Replacements in a minibinder against ribosomal protein uS19c

The binder covered a hydrophobic strand face and a neighbouring basic tail on small ribosomal subunit protein uS19c from Cyanidium caldarium.

Target sequence: MSRSIKKGPYVHFKLLKNTNNLNLSNSKRVIKTWSRSSVILPSMVGHTIAVHNGKIHVPIFISDQMVGHKLGEFAFTRSFRSHAKIDKKIRK

The starting 88-residue minibinder: DEEIIEELGEVTEELKEAIRELFAVMLSLMRKAAKDREALEKAYKIYQAQADFYEEFYGDKLKDLVEELREAGEEYFEELLEEVEEAQ

Predicted structure:
């Protein structure tokens, strides 16, 4: 039972800093990150975060319902196979 | 920074596959939200917002893929909505 997070969800410092800077400057620039383990915070909603999936940065638009999830949940290197029925709808 | 912007603007098969995987995850989230109508509709709006983003960001380069994904999302949303409304 480790104590990995002391006061809340983990967010890589550079990601948080870049998000805050964009909010202050009212800018719409893509935020590049390699931190798949960072948790999506409410302050990130409305921004585009390019998450590295092991091969490329994938731009992902951050929406309200993504808050609380980790960035890596939305950026896979290989085909995600959560449910055969879902795969049929996407890949026909 | 400028090299990153060029990379993100280029549409490759790897990018298309990564986008398909993202939308598959979003369909899974819609499925999980299908406990009630309001939650399902919110999840579908987020699916649509992501499609809108790629259409705006990549334009014609992803038009066909985005159309496919919008159709898949609408079809699945309607299927889940019927299940929610038929639940006793």
């Amino acid at each position: 039972m480790s104590r990995s997070i002391k006061k809340g969800p983990y967010v890589h410092f550079k990601l948080l800093k870049n998000t805050n800077n964009l909010n202050l400057s009212n800018s719409k620039r893509v935020i590049k990150t390699w931190s798949r383990s960072s948790v999506i915070l409410p302050s990130m909603v409305g921004h585009t975060i390019a998450v590295h999936n092991g091969k490329i940065h994938v731009p992902i638009f951050i929406s309200d319902q993504m808050v609380g999830h980790k960035l890596g949940e939305f950026a896979f290197t290989r085909s995600f196979r959560s449910h055969a029925k879902i795969d049929k709808k996407i890949r026909k | 920074d400028e090299e990153i912007i060029e990379e993100l603007g280029e549409v490759t098969e790897e990018l298309k596959e990564a986008i398909r995987e993202l939308f598959a995850v979003m369909l899974s989230l819609m499925r999980k939200a299908a406990k009630d109508r309001e939650a399902l509709e919110k999840a579908y709006k987020i699916y649509q917002a992501q499609a809108d983003f790629y259409e705006e960001f990549y334009g014609d380069k992803l038009k066909d893929l985005v159309e496919e994904l919008r159709e898949a999302g609408e079809e699945y949303f309607e299927e889940l909505l019927e299940e929610v409304e038929e639940a006793q």

All structures and outcomes here came from computational prediction of the interface, not measurement. Each design made paired replacements in the reference, meaning the best binder so far, so neither replacement could be credited alone.

Against the starting reference, I to T at position 4 with Y to F at position 54 was predicted to tie on binding. Threonine gained hydrogen bonding to target R29, while phenylalanine stayed against target P59 but lacked the hydroxyl that had bonded to its backbone. Gain and loss may have cancelled.

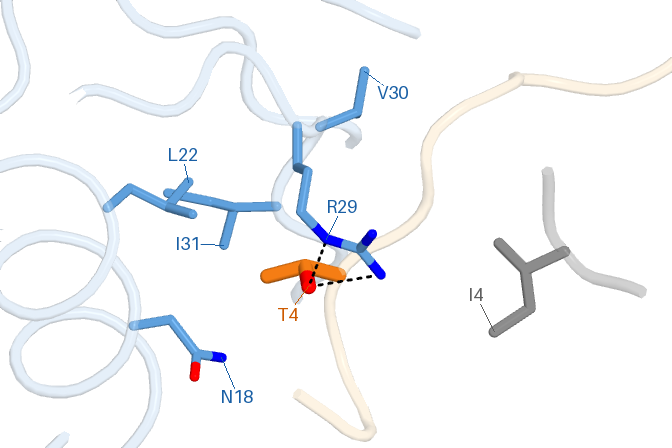
I to T at position 4 near target N18, R29 and I31, with the old side chain overlaid in gray, the new in orange and target residues in blue. The close-ups each come from a single predicted structure, whose polar contacts are dashed; the text follows the consensus of the predictions, so the two can differ.

Modelling L to I at position 15 with E to D at position 21 left binding about unchanged. Isoleucine kept target I56 and added V58, and aspartate preserved the salt bridge to target R91 while reaching F80. Both retained the original chemistry.

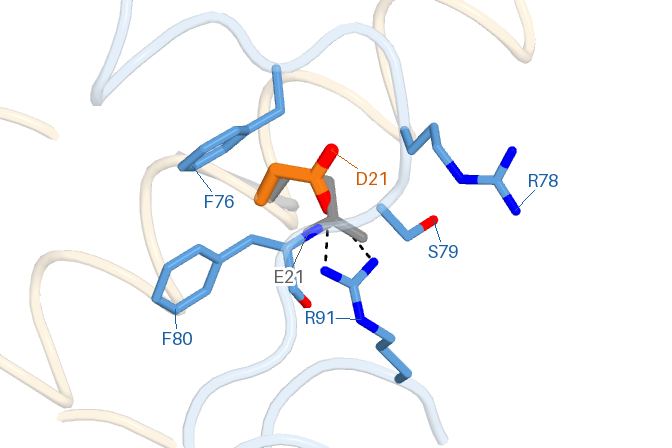
E to D at position 21 near target S79, F80 and R91.

For A to G at position 18 with Q to N at position 50, the prediction was stronger binding, and this became the reference. Glycine only grazed target V58, where alanine had packed, while the shorter amide kept the hydrogen bond to the target F61 backbone. Binder E17 gained a salt bridge to target R81. Smaller side chains may have let the helices settle better.

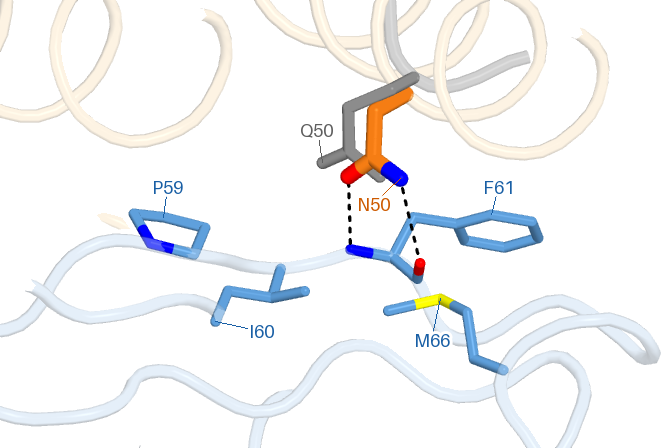
Q to N at position 50 near target I60, F61 and M66.

Against that reference, E to F at position 2 with Y to I at position 54 lost heavily on predicted binding. Phenylalanine gave up glutamate's hydrogen bonds to target H12 and T33. Isoleucine lost the bond to target P59 and, unlike the earlier phenylalanine there, most of the packing too.

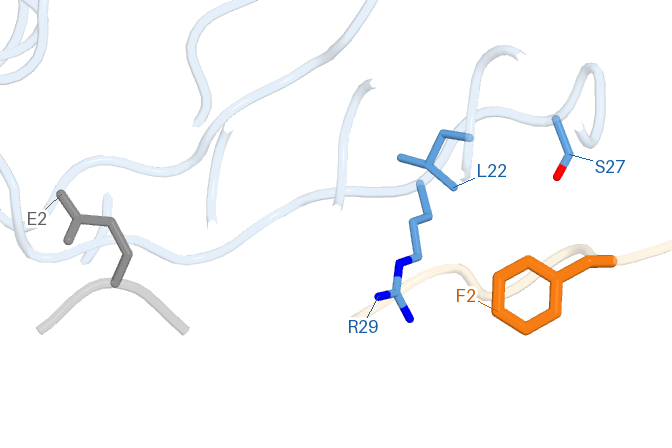
E to F at position 2, old binder overlaid, near target L22, S27 and R29.

When V to A at position 25 and F to A at position 57 were modelled, binding appeared to improve, and both were kept. Alanine 25 touched target F74 and F76, where valine had reached only F74, and binder M26 and L29 gained target F74 and H69 respectively, suggesting a closer helix fit. Position 57 made no lasting contact either way.

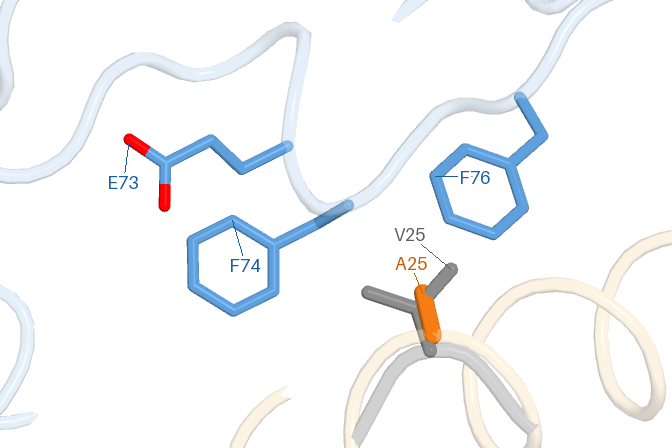
V to A at position 25 near target E73, F74 and F76.

With I to L at position 46 and A to Y at position 72, the prediction was weaker binding. Leucine kept target Q65 and M66, and tyrosine lay against target K89 and I90. However, binder R20 lost its hold on target I90, perhaps displaced by the bulky ring.

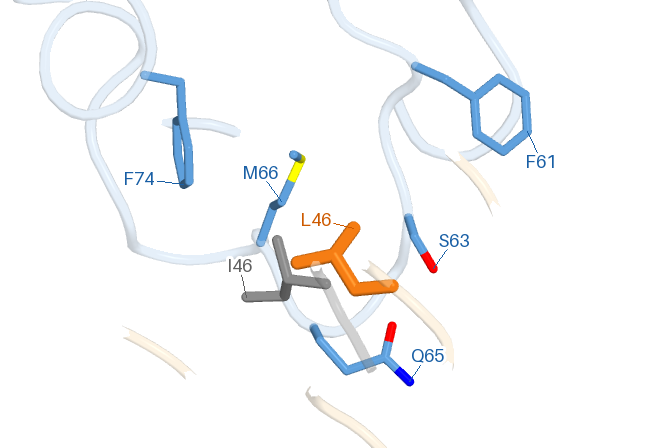
I to L at position 46 near target S63, Q65 and M66.

Compared with the reference, E to L at position 6 with E to D at position 71 was a predicted tie and was not kept. Position 6 traded a salt bridge to target R29 for backbone pairing with V30 and packing against K32. Neither acid at position 71 engaged the target.

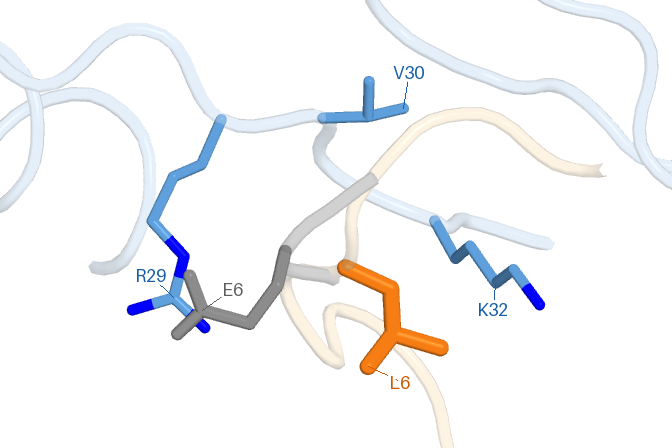
E to L at position 6 near target R29, V30 and K32.

Modelled together, L to P at position 22 and L to N at position 69 appeared to impair binding. Proline, a poor fit within helices, kept target V58 and I60 but lost F74. The polar asparagine gave up leucine's hydrophobic contact with target I90.

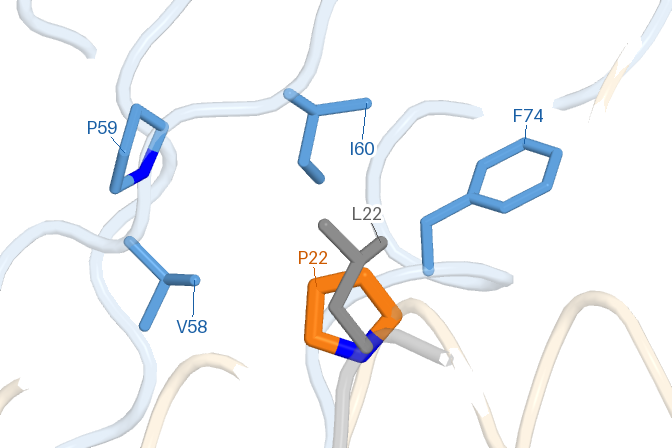
L to P at position 22 near target V58, I60 and F74.

Next came L to G at position 22 with L to F at position 29, predicted to reduce binding. Glycine scarcely reached target V58, I60 and F74, probably leaving that hydrophobic patch unfilled. Phenylalanine met the same target residues as its predecessor, H69 and F74.

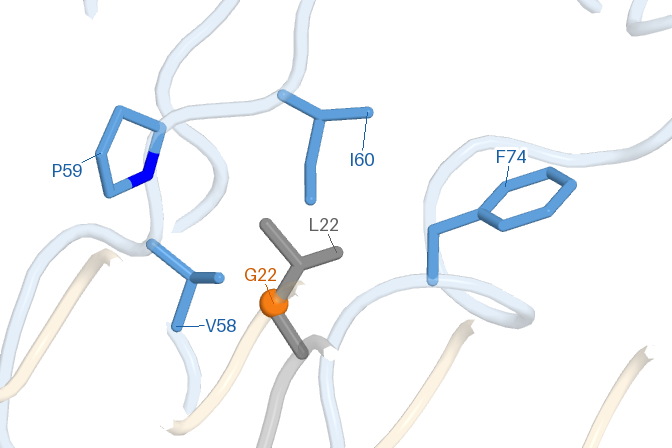
L to G at position 22 near target V58, I60 and F74.

Against the reference, E to G at position 3 with E to D at position 21 won on predicted binding and was carried forward. Glycine kept the backbone pairing with target K32, and binder E2 gained a hydrogen bond to the target W34 backbone. Aspartate formed a salt bridge to target R91 that glutamate lacked in this reference. That may explain the contrast with the earlier tie, when the bridge already existed.

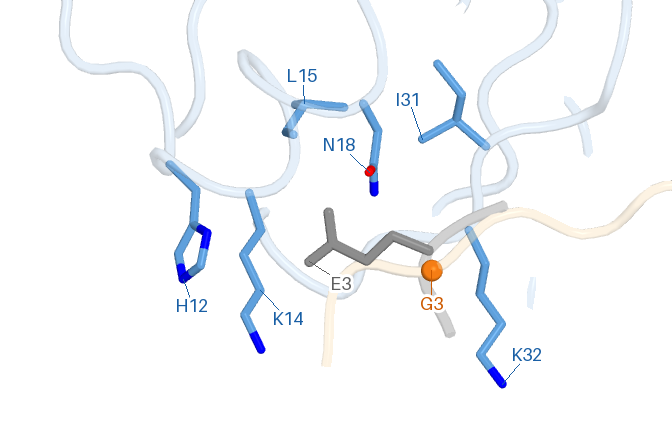
E to G at position 3 near target N18, I31 and K32.

In the model, L to I at position 8 with R to F at position 20 greatly impaired binding. Isoleucine retained target V30 and P59, but phenylalanine could not replace arginine's hydrogen bond to the target I90 backbone. The binder shifted, and its N-terminus lost contacts.

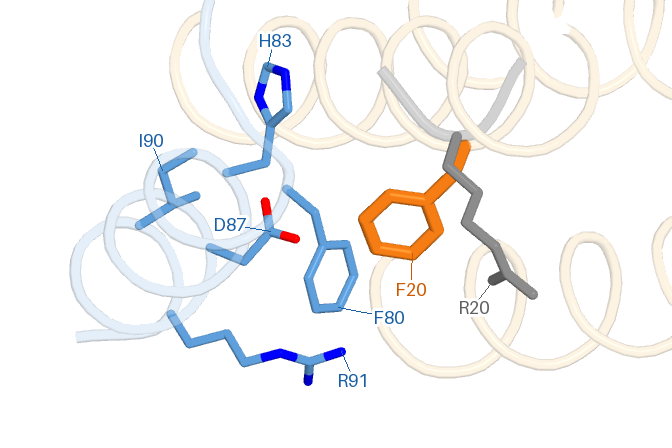
R to F at position 20 near target F80, D87, I90 and R91.

For E to K at position 17 with Y to R at position 76, the prediction was far weaker binding. The binder could not be placed reliably, so new contacts were unknown. Glutamate had paired with target R91 and tyrosine had rested against K89, so positive charges there plausibly repelled the basic tail.

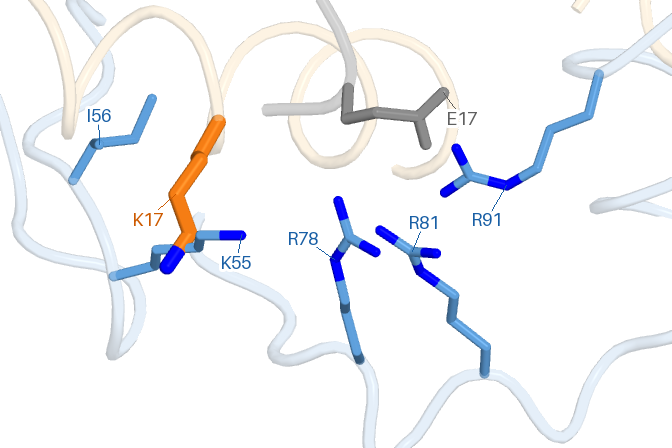
E to K at position 17, overlaid on the earlier pose, near target R78, R81 and R91.

Relative to the reference, A to I at position 25 with K to D at position 42 lost on predicted binding. Isoleucine added target F80 to F74 and F76, and position 42 still touched target Q65. These contacts did not explain the loss, though it fitted a preference for a small residue at 25.

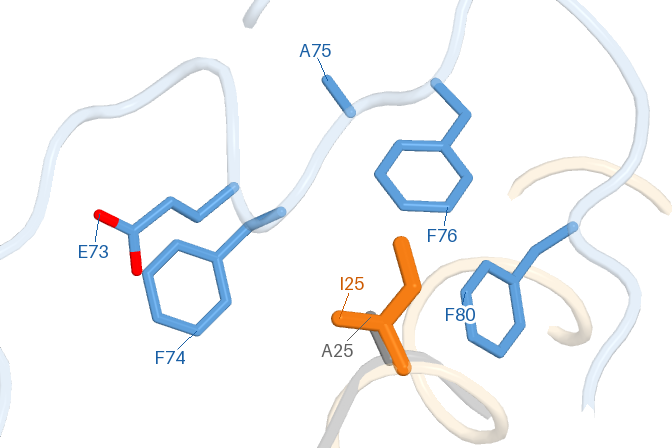
A to I at position 25 near target F74, F76 and F80.

Modelling E to N at position 2 with F to L at position 53 weakened binding sharply. Leucine still covered target T48, P59 and F61, but asparagine lost glutamate's whole network around target T33, and binder G3 came unpaired from target K32. A loosened N-terminal strand seemed the likelier cause.

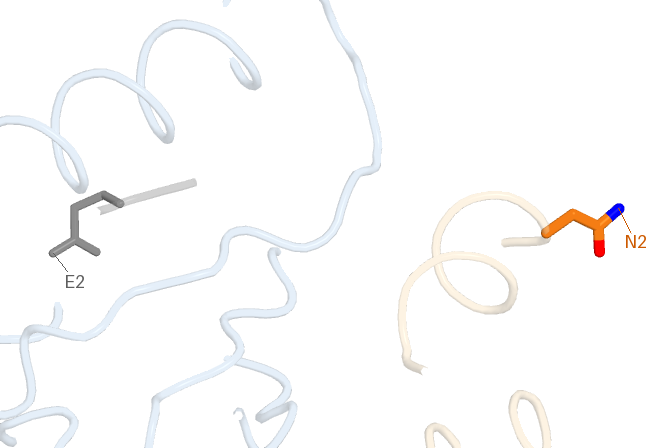
E to N at position 2, old binder overlaid, with no target residue close enough to draw.

With E to L at position 14 and F to Q at position 53, predicted binding fell steeply, and no dependable arrangement emerged. Glutamate had touched target I56, and phenylalanine had covered target T48, P59 and F61, a largely nonpolar patch that probably suited glutamine poorly.

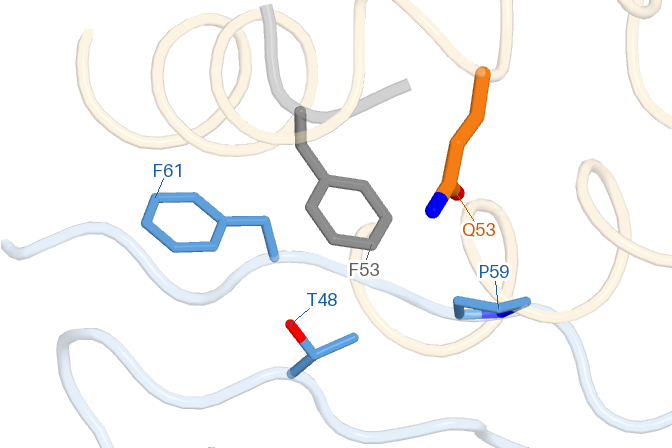
F to Q at position 53, overlaid on the earlier pose, near target T48, P59 and F61.

Against the reference, L to V at position 22 with Y to V at position 47 was a predicted loss. Valine 22 held target I60 but missed V58 and F74, apparently lacking leucine's reach. Position 47 lost only a glancing contact with target I90.

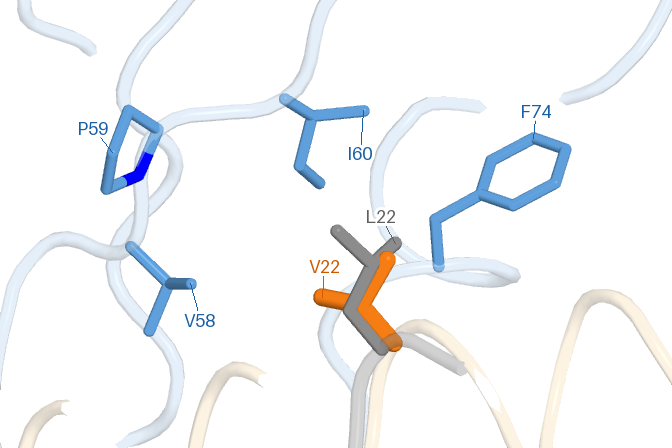
L to V at position 22 near target V58, I60 and F74.

As modelled, E to K at position 14 with M to Q at position 26 impaired binding. The positions still touched target I56 and F74 respectively, while the binder's N-terminus lost contacts. Positive charge near target K55, or an amide against the F74 ring, may have been unfavourable.

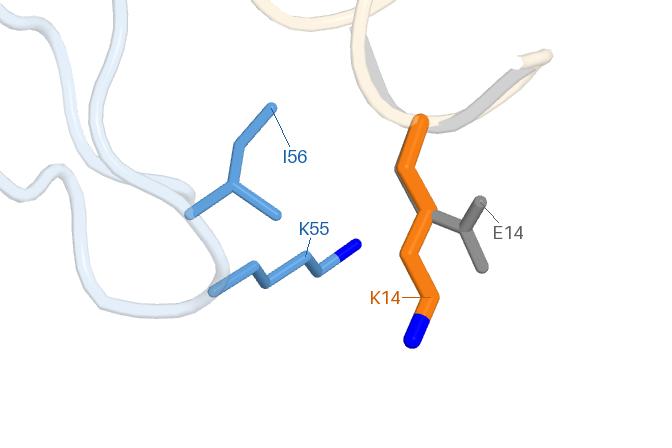
E to K at position 14 near target K55 and I56.

For L to K at position 8 with F to W at position 23, the prediction was much weaker binding. Lysine left the hydrophobic target V30 and P59, which leucine and isoleucine had both covered, and binder E2 lost contacts too. Either aromatic at 23 merely brushed target I90.

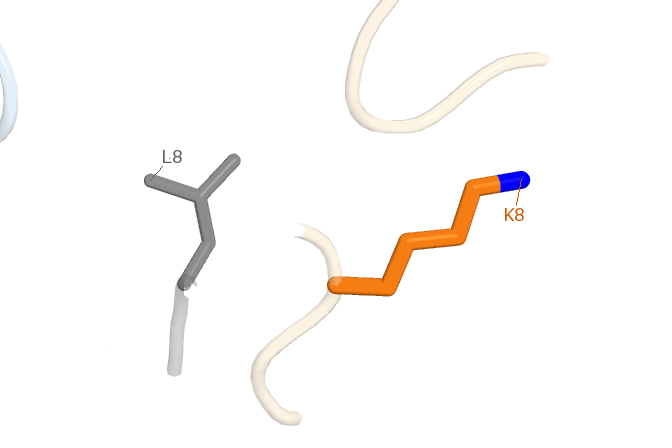
L to K at position 8, old binder overlaid, with no target residue close enough to draw.

The best design, predicted to bind far better than the start and with a confidently modelled interface, carried E to G at position 3, A to G at 18, E to D at 21, V to A at 25, Q to N at 50 and F to A at 57.

Its sequence: DEGIIEELGEVTEELKEGIRDLFAAMLSLMRKAAKDREALEKAYKIYQANADFYEEAYGDKLKDLVEELREAGEEYFEELLEEVEEAQ

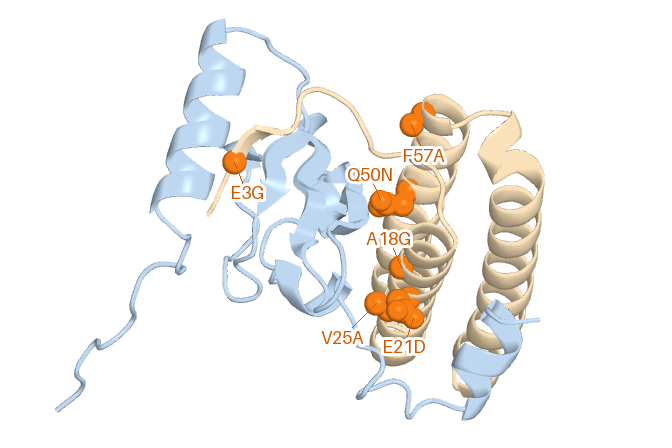
The final complex, with the target pale blue, the binder pale orange and replaced side chains as orange spheres.

Overall, the predictions favoured hydrophobic cover for the target's strand face: leucine at binder position 22 against target V58, I60 and F74, an aliphatic residue at 8, and aromatics at 53 and 54 around target P59. They favoured small residues at binder positions 18 and 25, and a short amide at 50 bonding to the target F61 backbone. At the edges, they favoured binder E2 anchoring the N-terminal strand, acids at 17 and 21 facing target R91, and binder R20 bonding to target I90. Designs fared worse in prediction when they shortened position 22, replaced binder E2 or R20, put polar groups on the hydrophobic face, or added positive charge beside the target's basic tail.